Interviewer: The starting design is a 74-residue minibinder against a putative tagatose 6-phosphate kinase from Pseudomonadota.

Target: MKTLIARHKAGEHIGICSVCSAHPLVIEAALAFDRNSTRKVLIEATSNQVNQFGGYTGMTPADFREFVFTIADKVGFARERIILGGDHLGPNCWQQENADAAMEKSVELVKAYVRAGFSKIHLDASMSCAGDPIPLAPETVAERAAVLCFALLRKVWRQIASVSN

Starting binder: NLTVDVFIDEDGEAFLFATASDDEDGDPRRVVEVDRVRGDEYDTEERKDDKDASESTESYQTIIKLFFEALRKL

This is the structural model for those sequences.
């Protein structure tokens, strides 16, 4: 438990290799590097790469999960050793829209990542949307981050209840 | 700038790291606050990454406190 949370702030993961990429050869190399160890590997996608609408890769979070797991099977890397992460999840993909619209899409983005089984999620709502002040007031940044975090936590709790069915 | 990292363990417990910084490139003068969230509990743990940044540190602590206050209201 402490190991999973202890070093992420510095971009370091003690005992965990991490890669943020949607390129199959990069992911394959990262998994192959640790194939003969017992360590977990963190594989991340950004919201621009992968989102509920497919992003620039055409993949939803569920599609990205299957994409990564297919590569893992190919190189003989156990799926349970993979931690899936979402990077820069927030309204950045929709900054050209007004804040209400961008935030609505950001909530659905976070829910899609949680639904797909991503267990490391990096939220960032510090950017201004259309019609917002530049820079965004600290109170607004904090409030939007809290909205995304709440949607994340609520989705996690709902999934736990759903599994017990 | 405020970012929140959430780790979800195999039991469904969530652990939150709220980080404030000067920019996206990762200024070493960041304040990080760790919080643990369960269905019925809410813990907060504060860490300081730079003791020499008094004014910036207060600004970062303020935005992190605003975040946790807003979250608790939801």
């Amino acid at each position: 438990m402490k190991t999973l949370i202890a070093r992420h702030k510095a971009g370091e993961h003690i005992g965990i290799c991490s890669v943020c990429s949607a390129h199959p050869l990069v992911i394959e190399a990262a998994l192959a590097f640790d194939r003969n160890s017992t360590r977990k590997v963190l594989i991340e996608a950004t919201s621009n790469q992968v989102n509920q609408f497919g992003g620039y890769t055409g993949m939803t979070p569920a599609d990205f999960r299957e994409f990564v797991f297919t590569i893992a099977d190919k190189v003989g890397f156990a799926r349970e050793r993979i931690i899936l992460g979402g990077d820069h999840l927030g309204p950045n993909c929709w900054q050209q829209e007004n804040a209400d619209a961008a935030m609505e899409k950001s909530v659905e983005l976070v829910k899609a990542y949680v639904r797909a089984g991503f267990s490391k999620i990096h939220l960032d709502a510090s950017m201004s949307c259309a019609g917002d002040p530049i820079p965004l007031a600290p109170e607004t940044v904090a409030e939007r981050a809290a909205v995304l975090c709440f949607a994340l936590l609520r989705k996690v709790w709902r999934q736990i209840a759903s599994v017990s069915n | 700038n405020l970012t929140v990292d959430v780790f979800i363990d195999e039991d469904g417990e969530a652990f939150l790291f709220a980080t404030a910084s000067d920019d996206e490139d990762g200024d070493p003068r960041r304040v990080v606050e760790v919080d643990r969230v369960r269905g019925d509990e809410y813990d907060t743990e504060e860490r300081k990454d730079d003791k020499d940044a008094s004014e910036s540190t207060e600004s970062y602590q303020t935005i992190i406190k605003l975040f946790f206050e807003a979250l608790r209201k939801l």

How does it sit?

Designer: All structures and outcomes here are computed, and none is confirmed by experiment. The binder's first strand pairs with the target, its V4, V6 and I8 making backbone hydrogen bonds to target L123, I121 and S119. Binder helix residues I63, F67 and L71, followed by L74, lie along the target helix from P138 to F150. On the second strand, binder F15 and F17 meet target I5.

Interviewer: Each trial mutates the parent, the best binder so far. Is L66->I with F67->W enhancing, neutral or detrimental for affinity?

Designer: Neutral, as predicted, so the parent stays. On the binder helix, I66 keeps target E139 and trades P138 for A142. Binder W67 covers the same target patch as phenylalanine: A142, A145, A146 and C149. These small side chains seem to leave room for either ring.

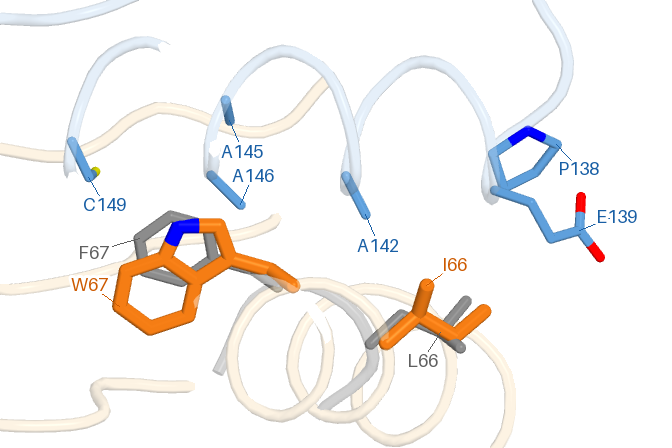
L66->I and F67->W near target P138, E139, A142, A145, A146 and C149, with old side chains gray, new ones orange and target residues blue. Dashes in these pictures mark polar contacts in a single prediction; a bond that most other predictions lack is treated as absent in the text.

Interviewer: Would V32->A disrupt binding?

Designer: No, predicted binding looks undisturbed. Neither side chain at this third-strand position holds a target contact, which probably explains the tolerance, although binder F17 loses target I5. The parent stays.

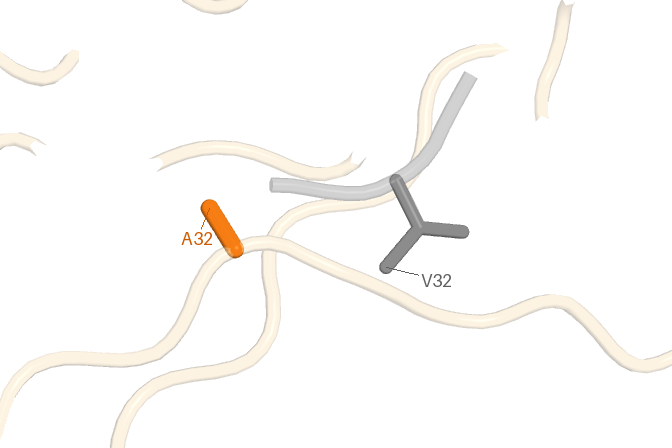
V32->A, with the old binder laid onto the new pose and no target residue close enough to draw.

Interviewer: What do L2->T and F17->S do to the strength of the complex?

Designer: They are predicted to weaken it greatly, and are dropped. In the parent, L2 hydrogen-bonds through its backbone to target S126 and rests against V141, while binder F17 meets target I5 and H8. The variant cannot be placed reliably. Losing hydrophobic surface on both strands is a plausible cause, but neither mutation can be blamed alone.

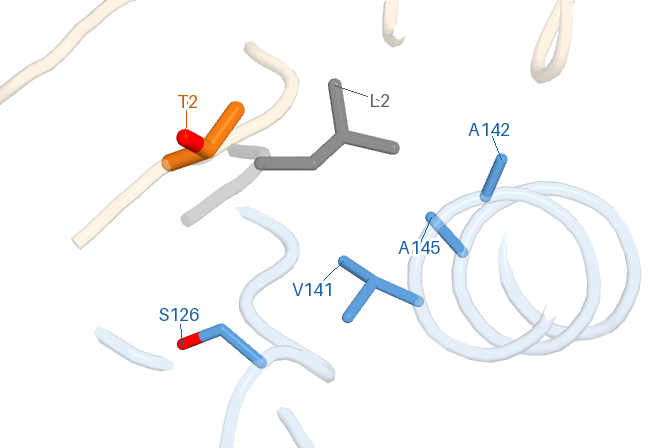
L2->T beside target S126, V141, A142 and A145.

Interviewer: Is L66->K predicted to strengthen or weaken binding?

Designer: Neither; predicted binding stays about the same. Leucine touches target P138 and E139, whereas lysine finds no lasting partner. Contacts shift elsewhere: binder D35 gains a salt bridge to target K9, for instance, while binder I63 loses target P138. The parent keeps leucine.

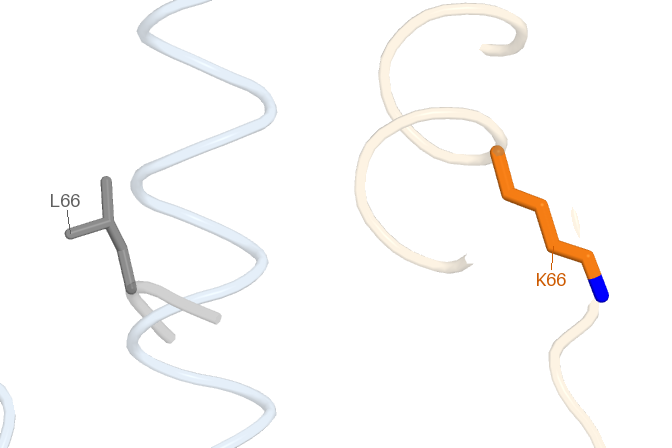
L66->K, with the old binder overlaid on the new pose and no target residue near enough to show.

Interviewer: How would you classify the effect of L74->R on affinity?

Designer: As neutral in the prediction. The binder's terminal leucine lies against target A146, V147 and F150. Arginine keeps V147 and F150, presumably through its aliphatic stem, and exchanges A146 for a salt bridge to target E143. The trade appears even, and the parent stays.

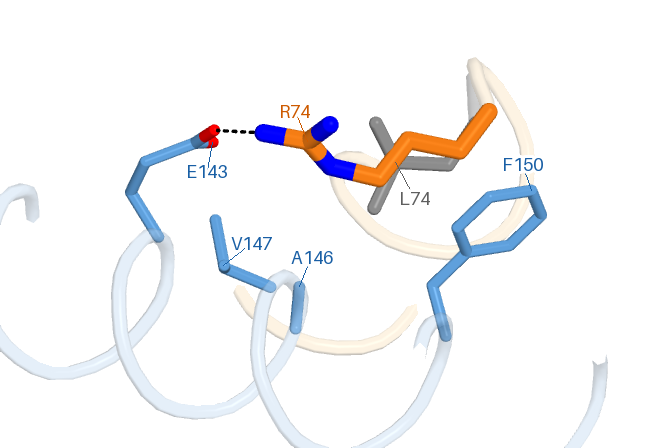
L74->R with target E143, A146, V147 and F150.

Interviewer: Would F15->W disrupt binding?

Designer: No, it enhances predicted binding, and this variant becomes the parent. Both rings reach from the binder's second strand to target I5, and the larger indole may cover that hydrophobic side chain better. Elsewhere, binder L71 gains target L153 and binder D9 loses target M1, so the benefit need not be local.

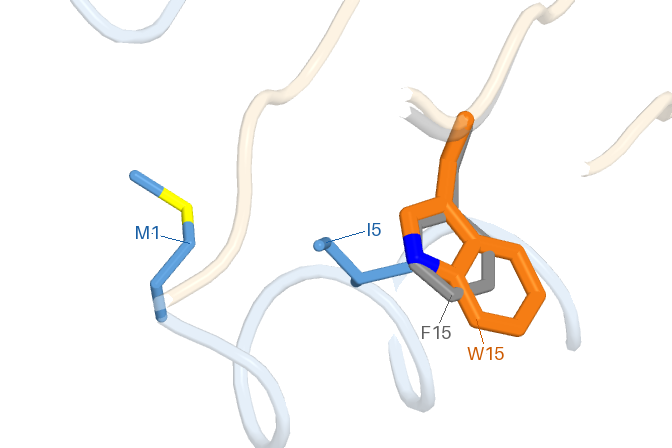
F15->W near target M1 and I5.

Interviewer: What does L74->M do to the strength of the complex?

Designer: Nothing notable is predicted, so it is not kept. Methionine covers target A146, V147 and F150 just as leucine does, as one might expect of a similarly sized hydrophobic residue.

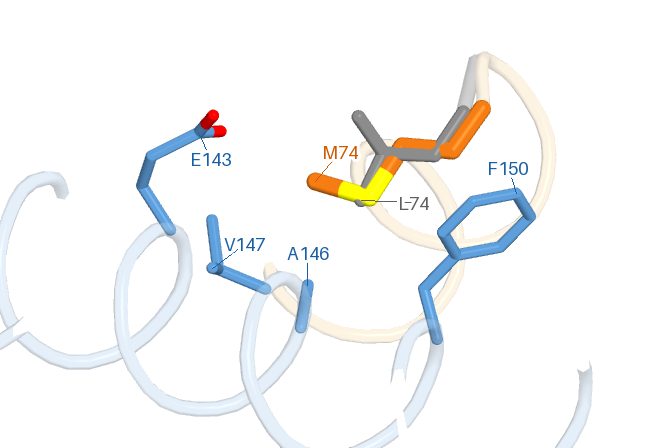
L74->M beside target E143, A146, V147 and F150.

Interviewer: Is E45->I expected to strengthen or weaken binding?

Designer: It is predicted to strengthen it, and joins W15 in the parent. On the binder's fourth strand, glutamate forms a salt bridge with target K9; isoleucine lies against that lysine instead. Binder E46 also gains target K9, and binder L71 gains target A146. Exposed salt bridges often contribute little, so packing along lysine's carbon chain may be worth more here.

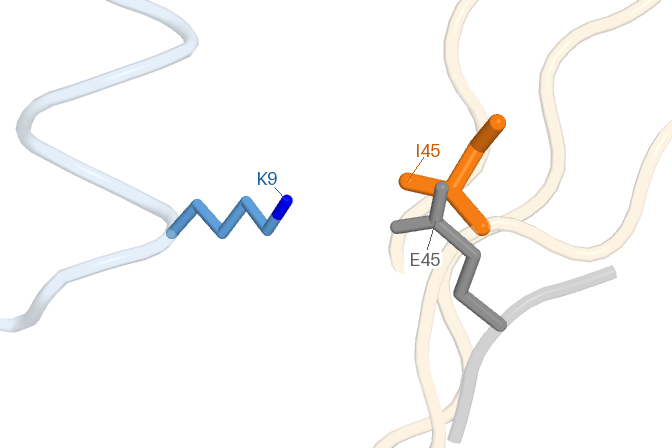
E45->I next to target K9.

Interviewer: Is L66->R enhancing, neutral or detrimental?

Designer: Neutral for computed affinity. Arginine keeps leucine's contact with target E139 and adds a salt bridge to it, but hydrogen bonds from binder L2 to target S126 and binder K48 to target K9 disappear. The parent stays.

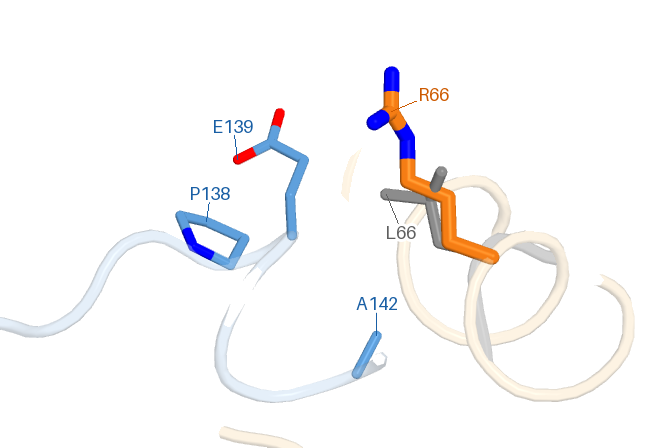
L66->R with target P138, E139 and A142.

Interviewer: Would V4->L with I8->R disrupt binding?

Designer: Yes, predicted binding suffers, and both are dropped. These first-strand positions keep their backbone hydrogen bonds, and binder L4 reaches beyond target L123 to A145 and C149. Binder R8 gives up isoleucine's packing against target S119 and V156 for W157. Charge in a hydrophobic spot could be costly, as could crowding by leucine; the trial cannot separate them.

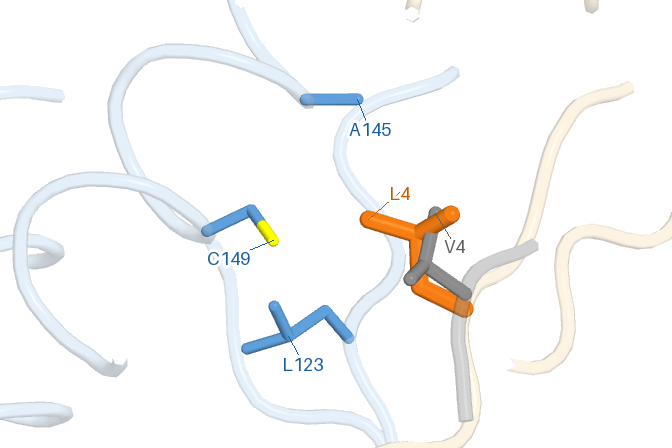
V4->L among target L123, A145 and C149.

Interviewer: What does A70->I do to the complex's strength?

Designer: Nothing notable, by prediction. Alanine on the binder helix only grazes target E143 and A146, while isoleucine settles against both and A142. The extra contact brings no clear benefit, so alanine remains.

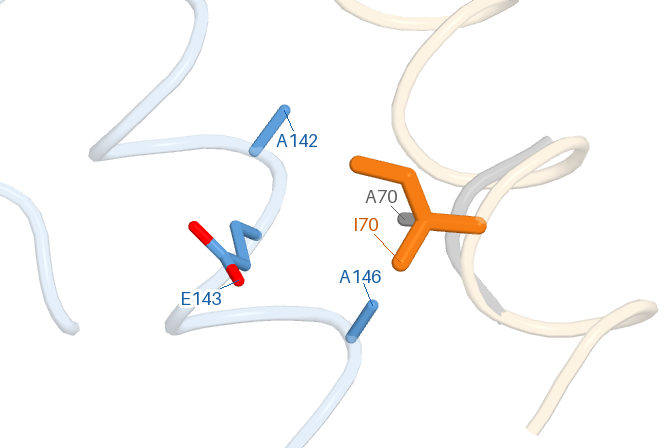
A70->I facing target A142, E143 and A146.

Interviewer: Should T3->F with W15->M strengthen or weaken binding?

Designer: Neither; modelled binding is about level, and the parent stays. On the first strand, binder F3 meets target H122 and D124 as threonine does, and binder M15 retains target I5. Tryptophan may not be uniquely suitable, though the mutations could be offsetting each other.

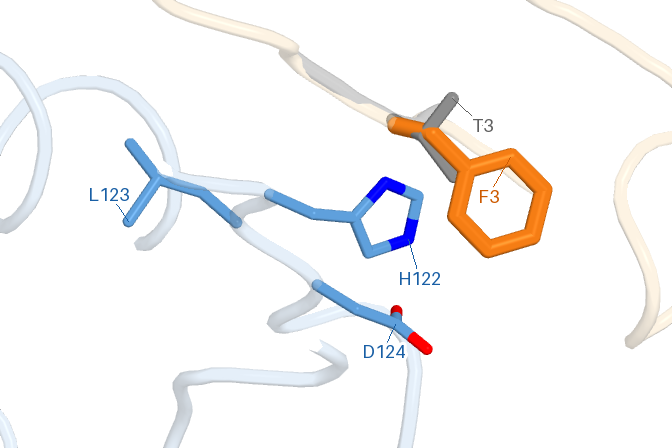
T3->F alongside target H122, L123 and D124.

Interviewer: How do you classify F7->N with D9->N?

Designer: Neutral for predicted affinity, so neither is kept. On the first strand, binder F7 touches target M1, L4, I5, H8 and K120, whereas asparagine merely brushes H8, S119 and K120. Binder position 9 loses target K2. The contacts do not explain why these losses cost so little.

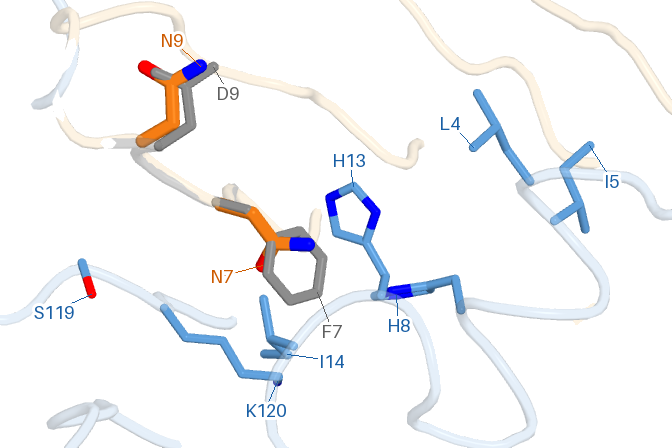
F7->N and D9->N near target L4, I5, H8, S119 and K120.

Interviewer: Would G39->F disrupt binding?

Designer: Yes, binding is predicted to weaken, so glycine stays. Phenylalanine turns this binder loop's glancing contact with target W157 into real packing, but binder E46 and K48 lose target K9. Glycine may allow a loop shape that a bulky residue cannot adopt.

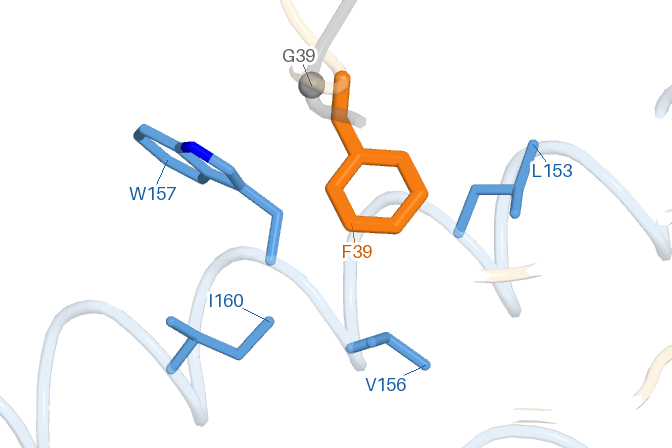
G39->F beside target L153, V156, W157 and I160.

Interviewer: What does E10->N do to the strength of the complex?

Designer: Nothing notable in the prediction, and the parent stays. This binder loop glutamate touches target M1, hydrogen-bonds to its backbone and forms a salt bridge with target K40. Asparagine holds none of these, suggesting they add little overall.

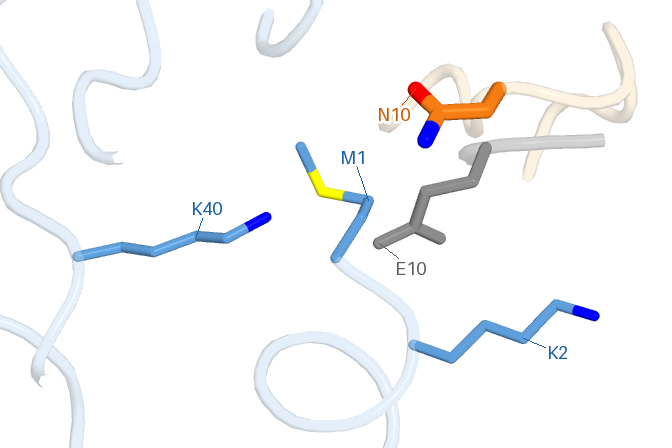
E10->N with target M1, K2 and K40.

Interviewer: Is E10->F with F17->Y predicted to strengthen or weaken binding?

Designer: Predicted to strengthen it, and both enter the parent. Binder F10 leaves target M1 and K40 to lie against G117 and S119, where small side chains may let a ring approach closely. Binder Y17 only skims target I5 and K9, whereas phenylalanine packs against both and H8. The new loop packing is a plausible cause, but neither mutation is tested alone.

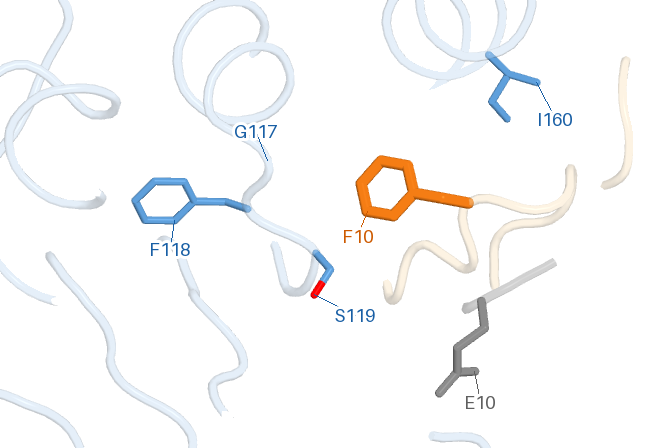
E10->F near target G117, F118, S119 and I160, with the old binder laid onto the new pose.

Interviewer: Is V6->I with A70->T enhancing, neutral or detrimental?

Designer: Neutral for modelled affinity, leaving the parent unchanged. Binder I6 keeps its strand pairing and target L152, and adds packing against target I121 and L123, while binder V4 loses its packing against L123. On the helix, binder T70 meets target E143 and A146 more fully than alanine.

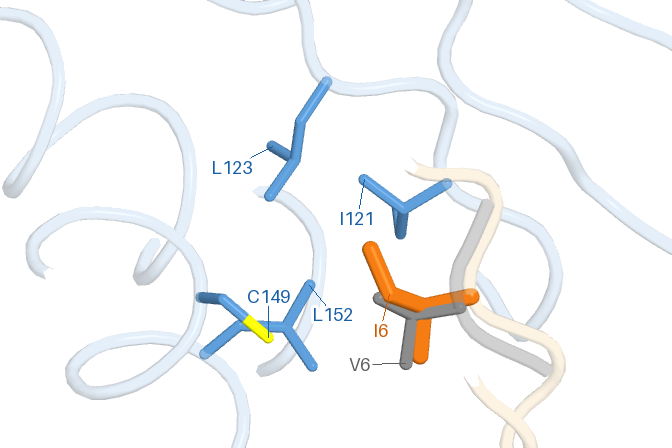
V6->I among target I121, L123, C149 and L152.

Interviewer: Would V6->I alone disrupt binding?

Designer: No, predicted binding looks undisturbed, and valine stays. Again binder I6 gains packing against target I121 and L123 as binder V4 loses it at L123. The extra methyl group seems mostly to redistribute contact between neighbours.

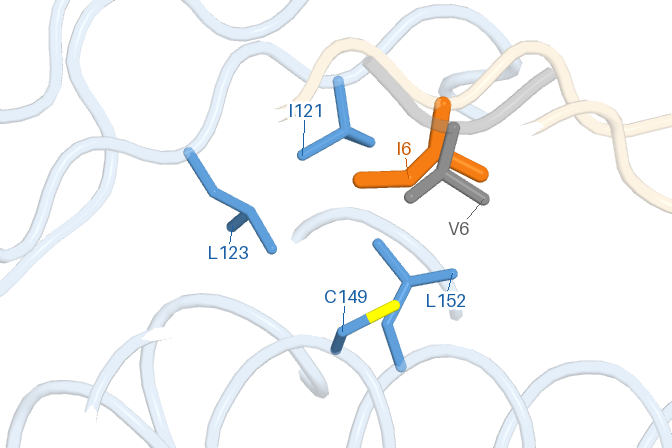
V6->I with target I121, L123, C149 and L152.

Interviewer: Which design is best overall?

Designer: The one carrying E10->F, F15->W, F17->Y and E45->I. It is predicted to bind far better than the start, with a confidently modelled interface.

Its sequence: NLTVDVFIDFDGEAWLYATASDDEDGDPRRVVEVDRVRGDEYDTIERKDDKDASESTESYQTIIKLFFEALRKL

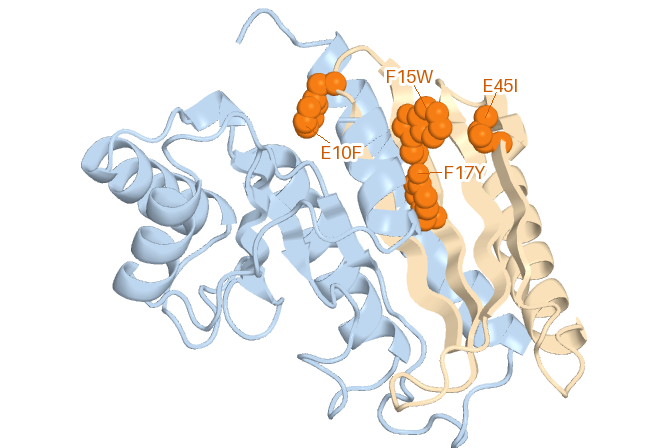
The whole final complex, with the target pale blue, the binder pale orange and side chains that differ from the start as orange spheres.

Interviewer: What does this target want from a binder?

Designer: The predictions favor a strand paired with target S119, I121 and L123, bearing medium-sized hydrophobic side chains at binder positions 2, 4, 6 and 8. Beside it, binder I63, an aromatic residue at 67, L71 and L74 cover the target helix from P138 to F150. Binder positions 66 and 70 tolerate varied chemistry, and new salt bridges from 66 or 74 bring no clear gain.

They also favor tryptophan at binder position 15, isoleucine at 45, and F10 together with Y17. Of these, only F10 holds steady target contacts in the final model, so the others may act partly indirectly. The changes to avoid are phenylalanine in place of binder G39, small polar residues at 2 and 17 together, and leucine at 4 combined with arginine at 8.